Student: A leucine on a target helix sits amid the starting nanobody's contacts. The target is an HD-GYP domain-containing protein from unclassified Acidobacteriota.

Target: MVPGADPEAVADEQRRAHQLRVVVDLTCAVLRQGRLRRAEAEELVAATRRRALELFPGKEDVFDLVLAPRFARLLEEFVRPRDGARVLPFRRR

Starting nanobody: AVQLQASGGGFVQPGGSLRLSCAASGFTFSIYAMGWFRQAPGKEREFVSAIYPFIDYPYYADSVKGRFTISRDNSKNTVYLQMNSLRAEDTATYYCAATEGVRVLREEDYDYWGQGTQVTVSS

What surrounds that leucine?

Tutor: Numbering each chain sequentially, target Leu26 meets binder Tyr52, Pro53 and Ile55 from the CDR2 loop, and Val102 from CDR3. All structures and outcomes here are computed, with no experimental check.

Student: Binder Tyr59 rests against target Leu36, and Leu105 against target Arg35. What does Y59I+L105R do?

Tutor: It is predicted to be beneficial and becomes the working design. Both new residues only graze Leu36, so contacts don't explain the gain.

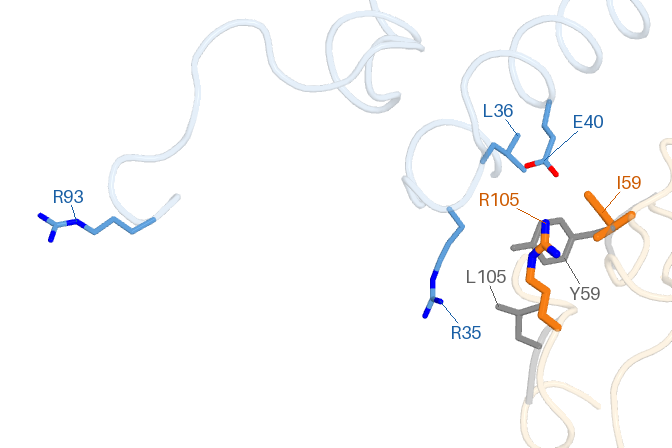
Y59I+L105R, old side chains gray and new ones orange, with target Arg35, Leu36 and Glu40 in blue. The close-ups each come from a single predicted structure, whose polar contacts are dashed; the text counts only contacts that most of the models share.

Student: And I55D+Y57K? Ile55 touches target Val23 and Leu26; Tyr57 lies on target Glu43 and Leu44 and hydrogen-bonds to Glu40's backbone.

Tutor: This mutant is predicted to be strongly deleterious, with no reliable pose. Charges probably suit this largely nonpolar surface poorly.

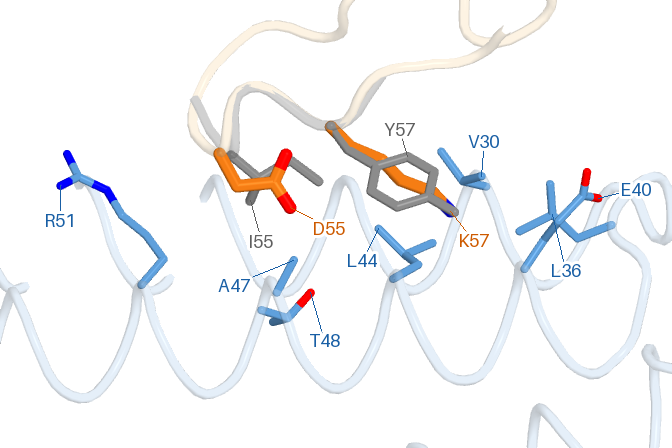
I55D+Y57K laid onto the earlier pose, near target Glu40, Leu44 and Arg51.

Student: Arg103 only brushes target Gln33. What about R103L?

Tutor: The prediction is deleterious. Leucine still brushes Gln33, but binder Val102 loses its backbone hydrogen bond to that residue, suggesting a shifted loop.

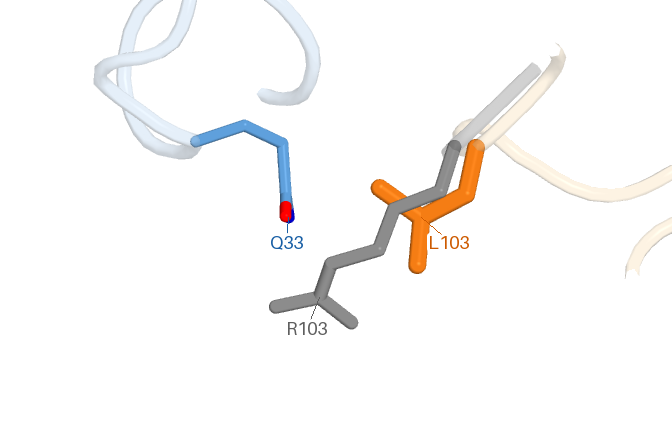
R103L beside target Gln33.

Student: Y52Q replaces a ring lying against target Leu26 and Val30. How does it fare?

Tutor: It is predicted to be strongly deleterious. No dependable pose emerges, perhaps because flexible, polar glutamine cannot cover those hydrophobic residues.

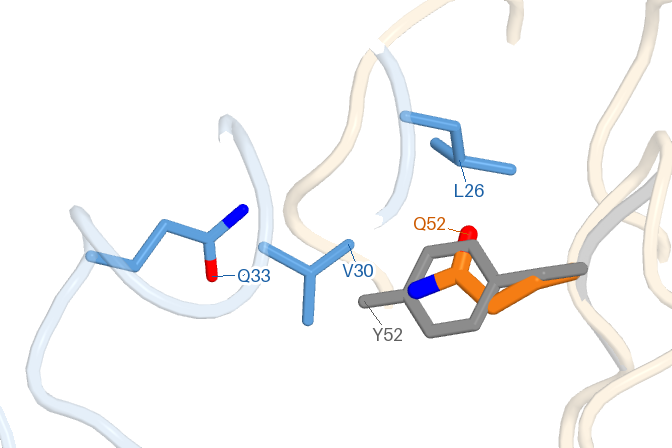
Y52Q laid onto the earlier pose, with target Leu26, Val30 and Gln33.

Student: What of Y57D, at the tyrosine touching target Glu40, Glu43 and Leu44?

Tutor: It is predicted to be neutral and is not kept. The pose changes, with Asp57 against target Arg70 and salt-bridged to target Arg73, so this doesn't show that the original site accepts aspartate.

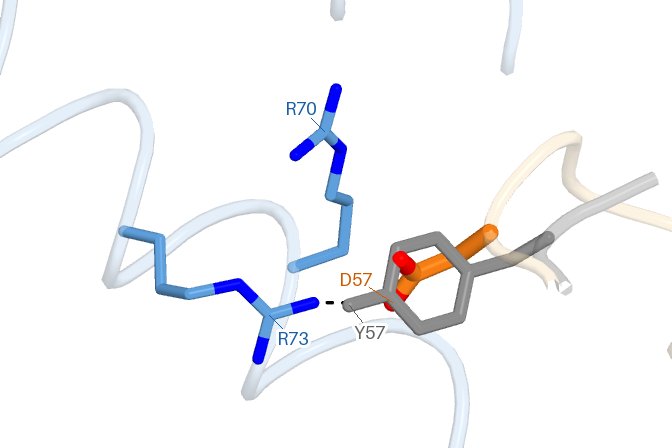
Y57D with target Arg70 and Arg73, the old binder laid onto the new pose.

Student: Suppose R103Y puts a ring where arginine grazes target Gln33?

Tutor: A strongly deleterious effect is predicted. The binder cannot be placed confidently, which so light a contact doesn't explain.

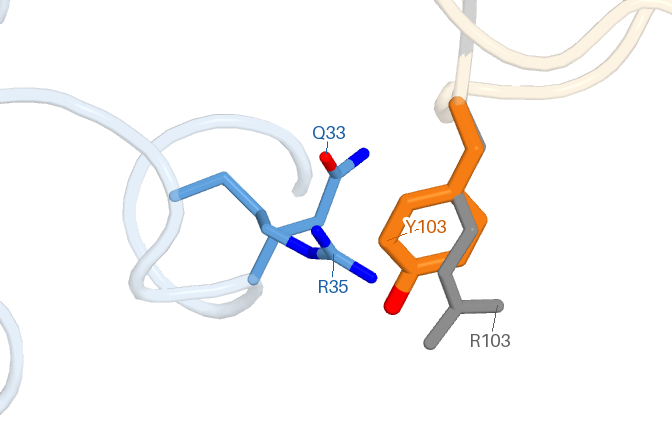
R103Y laid onto the earlier pose, near target Gln33 and Arg35.

Student: Glu100 has no lasting contact with the target. Does E100R matter?

Tutor: It is predicted to be beneficial and joins the working design. Arg100 has no lasting contact either; the charge reversal might act through overall electrostatics or loop shape.

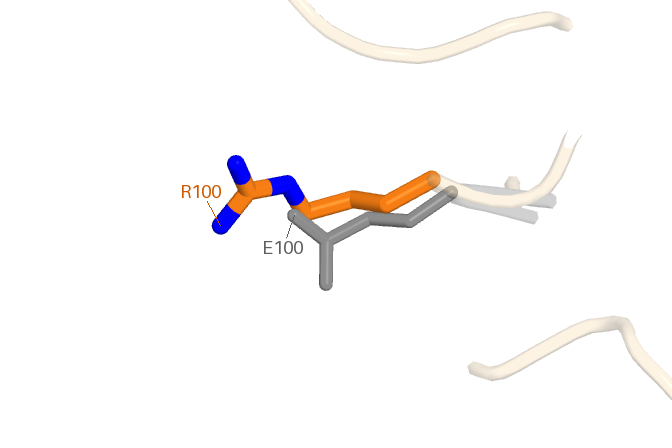
E100R, with no target residue close enough to draw.

Student: Phe54 touches target Val22, and Ile55 now meets target Val23, Leu26 and Arg51. What about F54K+I55L?

Tutor: Together they are predicted to be strongly deleterious. Lys54 still reaches Val22, while Leu55 keeps Val23 and Arg51 but loses Leu26. Either the added charge or the altered branching could be responsible.

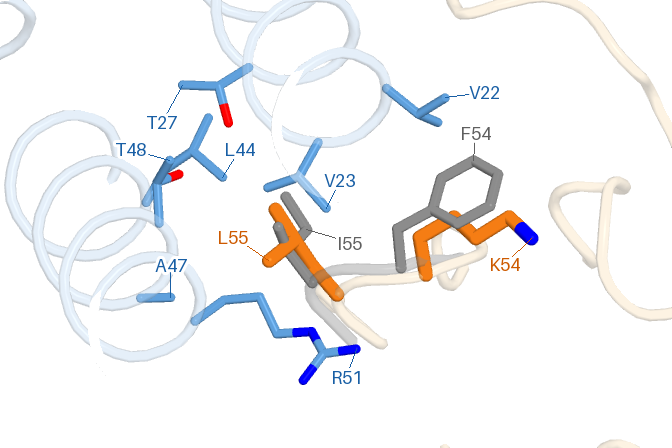
F54K+I55L with target Val22, Val23 and Arg51.

Student: And P53L+V102L? Pro53 skims target Leu26, and Val102's backbone bonds to target Gln33.

Tutor: The prediction is strongly deleterious, without a trustworthy pose. Proline may hold CDR2 in shape, or leucine may crowd position 102.

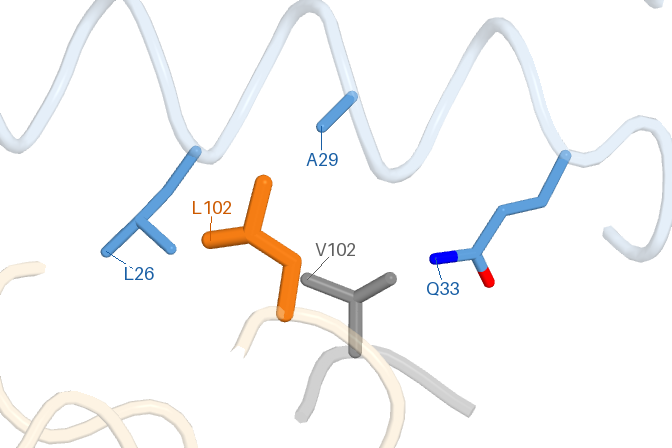
V102L with target Leu26, Ala29 and Gln33.

Student: Y57K+I59Q changes the ring on target Glu43 and Leu44 and the isoleucine grazing target Leu36. What follows?

Tutor: It is predicted to be strongly deleterious. No convincing pose forms, plausibly because two polar side chains replace the cover over those leucines.

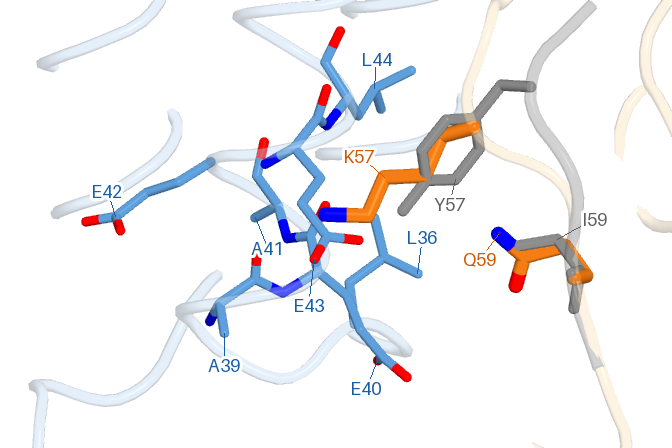
Y57K+I59Q laid onto the earlier pose, with target Leu36, Glu40, Glu43 and Leu44.

Student: How about R103N, at that light contact with target Gln33?

Tutor: This substitution is predicted to be deleterious. Asn103 makes no stable contact, and binder Val102 loses its bond to Gln33. Arginine may support the loop's shape in this design.

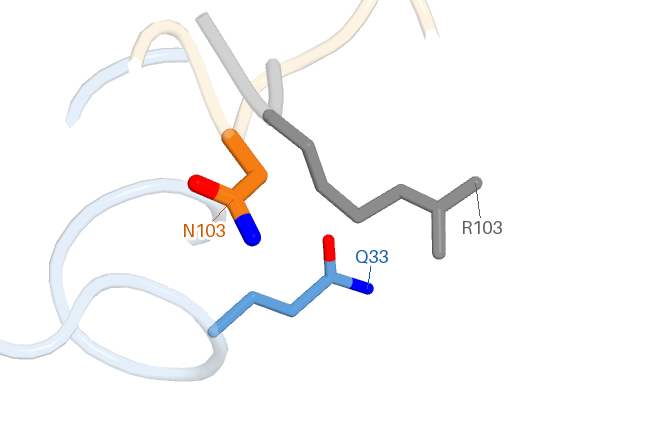
R103N near target Gln33.

Student: Ile55 sits against target Val23, Leu26 and Arg51, and Arg105 against the similarly charged target Arg35. What does I55W+R105D do?

Tutor: It is predicted to be strongly deleterious. Trp55 adds target Leu44 and Ala47, but Asp105 disengages, binder Tyr52 leaves Leu26, and binder Asp62 loses its salt bridge to target Arg37. Tryptophan's bulk may displace its neighbours, though the charge reversal could also contribute.

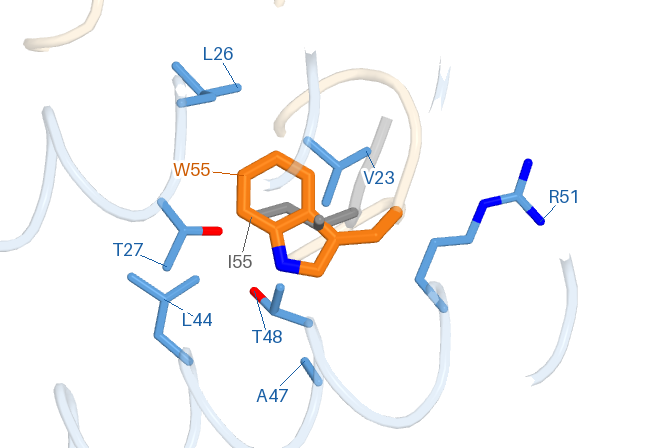
I55W among target Val23, Leu26, Leu44, Ala47 and Arg51.

Student: And Y52N+Y57R? Tyr52 covers target Leu26 and Val30 and now bonds to Gln33; Tyr57 meets target Glu40, Glu43 and Leu44.

Tutor: The pair is predicted to be strongly deleterious, leaving the pose uncertain. Removing both rings probably strips away too much nonpolar packing.

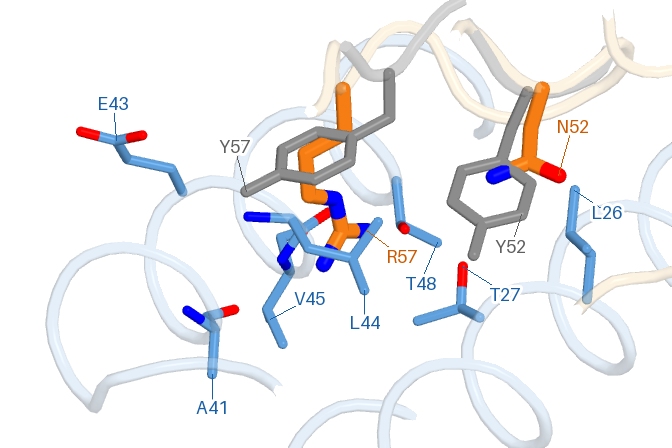
Y52N+Y57R laid onto the earlier pose, with target Leu26, Glu43 and Leu44.

Student: Y57F+R103P removes the hydroxyl from the tyrosine bonded to target Glu40, and replaces the arginine brushing target Gln33. What happens?

Tutor: A strongly beneficial effect is predicted, and both enter the working design. Phe57 stays on target Glu43 and Leu44, while Pro103 grazes target Gln33 and Gly34. Binder Val102 trades its Gln33 hydrogen bond for packing against target Val30. Nonpolar fit may outweigh the lost bonds, but this mutant cannot separate the two substitutions.

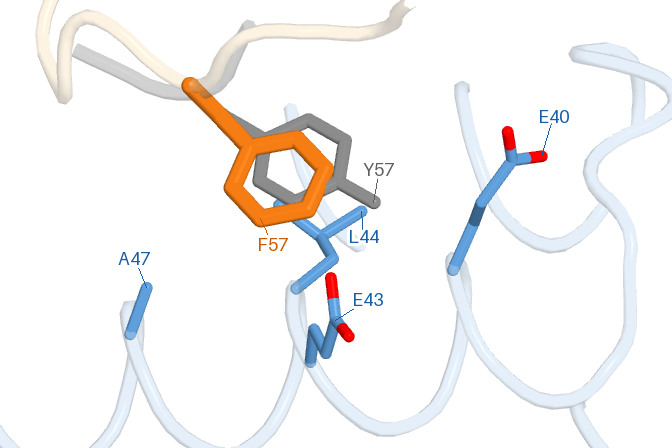
Y57F with target Glu40, Glu43, Leu44 and Ala47.

Student: What about Y52T+P58T? Tyr52 lies on target Leu26 and Val30; Pro58 has no consistent partner.

Tutor: That is predicted to be strongly deleterious. Thr52 hardly reaches Leu26 and Thr58 stays unengaged, although binder Val104 gains target Arg35. The missing ring is a likely cause, but losing proline may also matter.

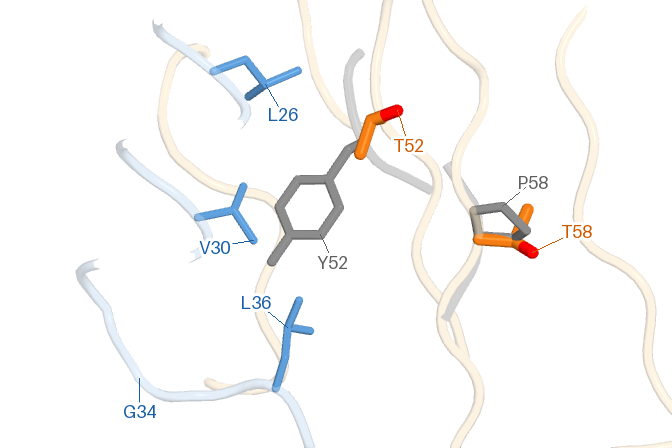
Y52T+P58T with target Leu26, Val30, Gly34 and Leu36.

Student: F57Y restores the hydroxyl to the ring on target Glu43 and Leu44. With what result?

Tutor: It is predicted to be strongly deleterious, although the bond to target Glu40's backbone returns. This isolates phenylalanine's advantage alongside binder Pro103. Burying the hydroxyl may cost more than its hydrogen bond repays.

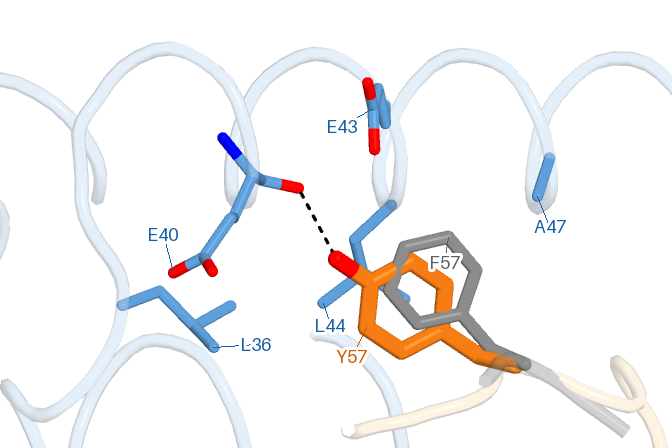
F57Y beside target Glu40, Glu43 and Leu44.

Student: Phe54 now contacts target Val22 and Leu26. And F54L?

Tutor: The prediction is deleterious. Leu54 touches target Val22 and Val23 and makes a backbone hydrogen bond with target Arg51, but misses Leu26. The broader ring probably fits better.

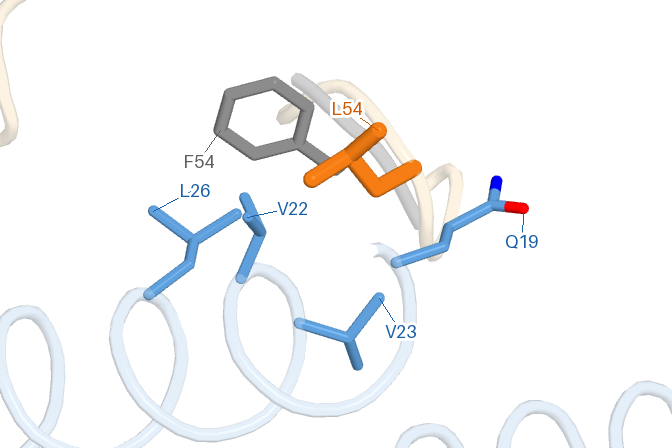
F54L with target Val22, Val23 and Leu26.

Student: Val102 nestles against target Ala29, Val30 and Gln33, while Arg105 salt-bridges target Glu40 near Arg37. What of V102N+R105Y?

Tutor: This mutant is predicted to be strongly deleterious. Asn102 hydrogen-bonds to Gln33 and Tyr105 to target Arg35, apparently too little to replace the nonpolar packing and salt bridge. Binder Lys65 also approaches the similarly charged target Arg37.

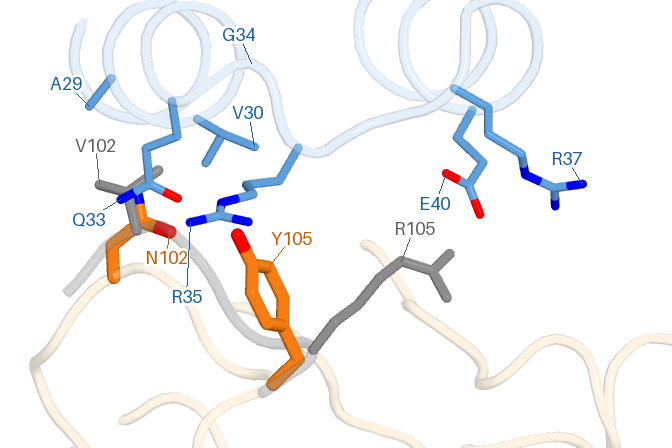
V102N+R105Y with target Val30, Gln33, Arg35 and Glu40.

Student: Pro103 lightly touches target Gln33 and Gly34. How does P103N fare?

Tutor: It is predicted to be beneficial and is carried forward. Asn103 settles against target Gly34 and Arg35, while binder Ile55 exchanges target Arg51 for Leu44, Ala47 and Thr48. Asparagine fares worse than arginine in the Tyr57 design, so its value probably depends on its surroundings and on what it replaces.

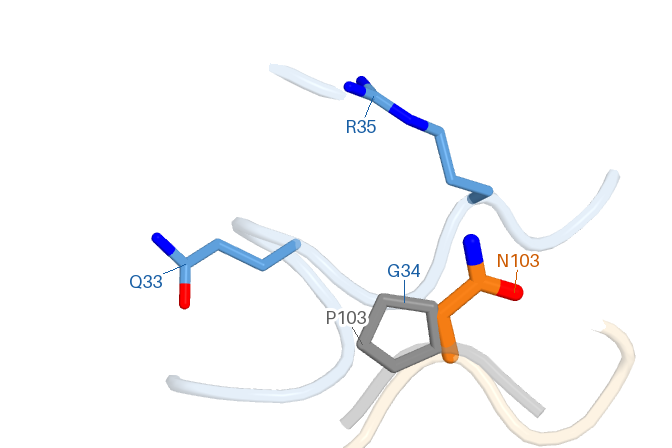
P103N with target Gln33, Gly34 and Arg35.

Student: Which design is best overall?

Tutor: The one carrying Y57F+Y59I+E100R+R103N+L105R. It is predicted to be far better than the start, with a confidently modelled interface.

Its sequence: AVQLQASGGGFVQPGGSLRLSCAASGFTFSIYAMGWFRQAPGKEREFVSAIYPFIDFPIYADSVKGRFTISRDNSKNTVYLQMNSLRAEDTATYYCAATRGVNVRREEDYDYWGQGTQVTVSS

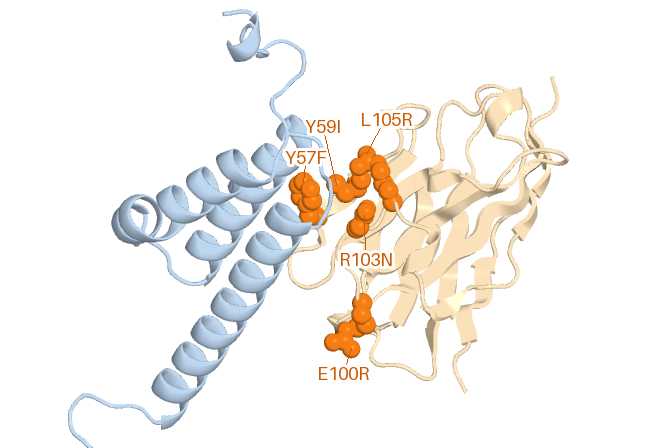
The final complex, target pale blue and binder pale orange, with side chains that differ from the start as orange spheres.

Student: So what does this target want from a binder?

Tutor: The predictions favor a nonpolar CDR2 over the target's helices. That means aromatic Tyr52 on target Leu26 and Val30, Phe54 on target Val22 and Leu26, and hydroxyl-free Phe57 on target Glu43, Leu44 and Ala47. Branched Ile55 fits among target Val23, Leu44, Ala47 and Thr48, while Ile59 covers target Leu36.

In CDR3, they favor compact Val102 against target Ala29 and Val30, Asn103 along the target's loop in this setting, and arginine over glutamate at 100. Salt bridges join binder Asp62 to target Arg37 and binder Arg105 to target Glu40. Positions 55, 59, 102 and 105 change only in paired substitutions, so their preferences are less certain.

The predictions argue against losing the rings at 52 and 54, placing charges on the hydrophobic patch, or trading nonpolar fit for extra hydrogen bonds.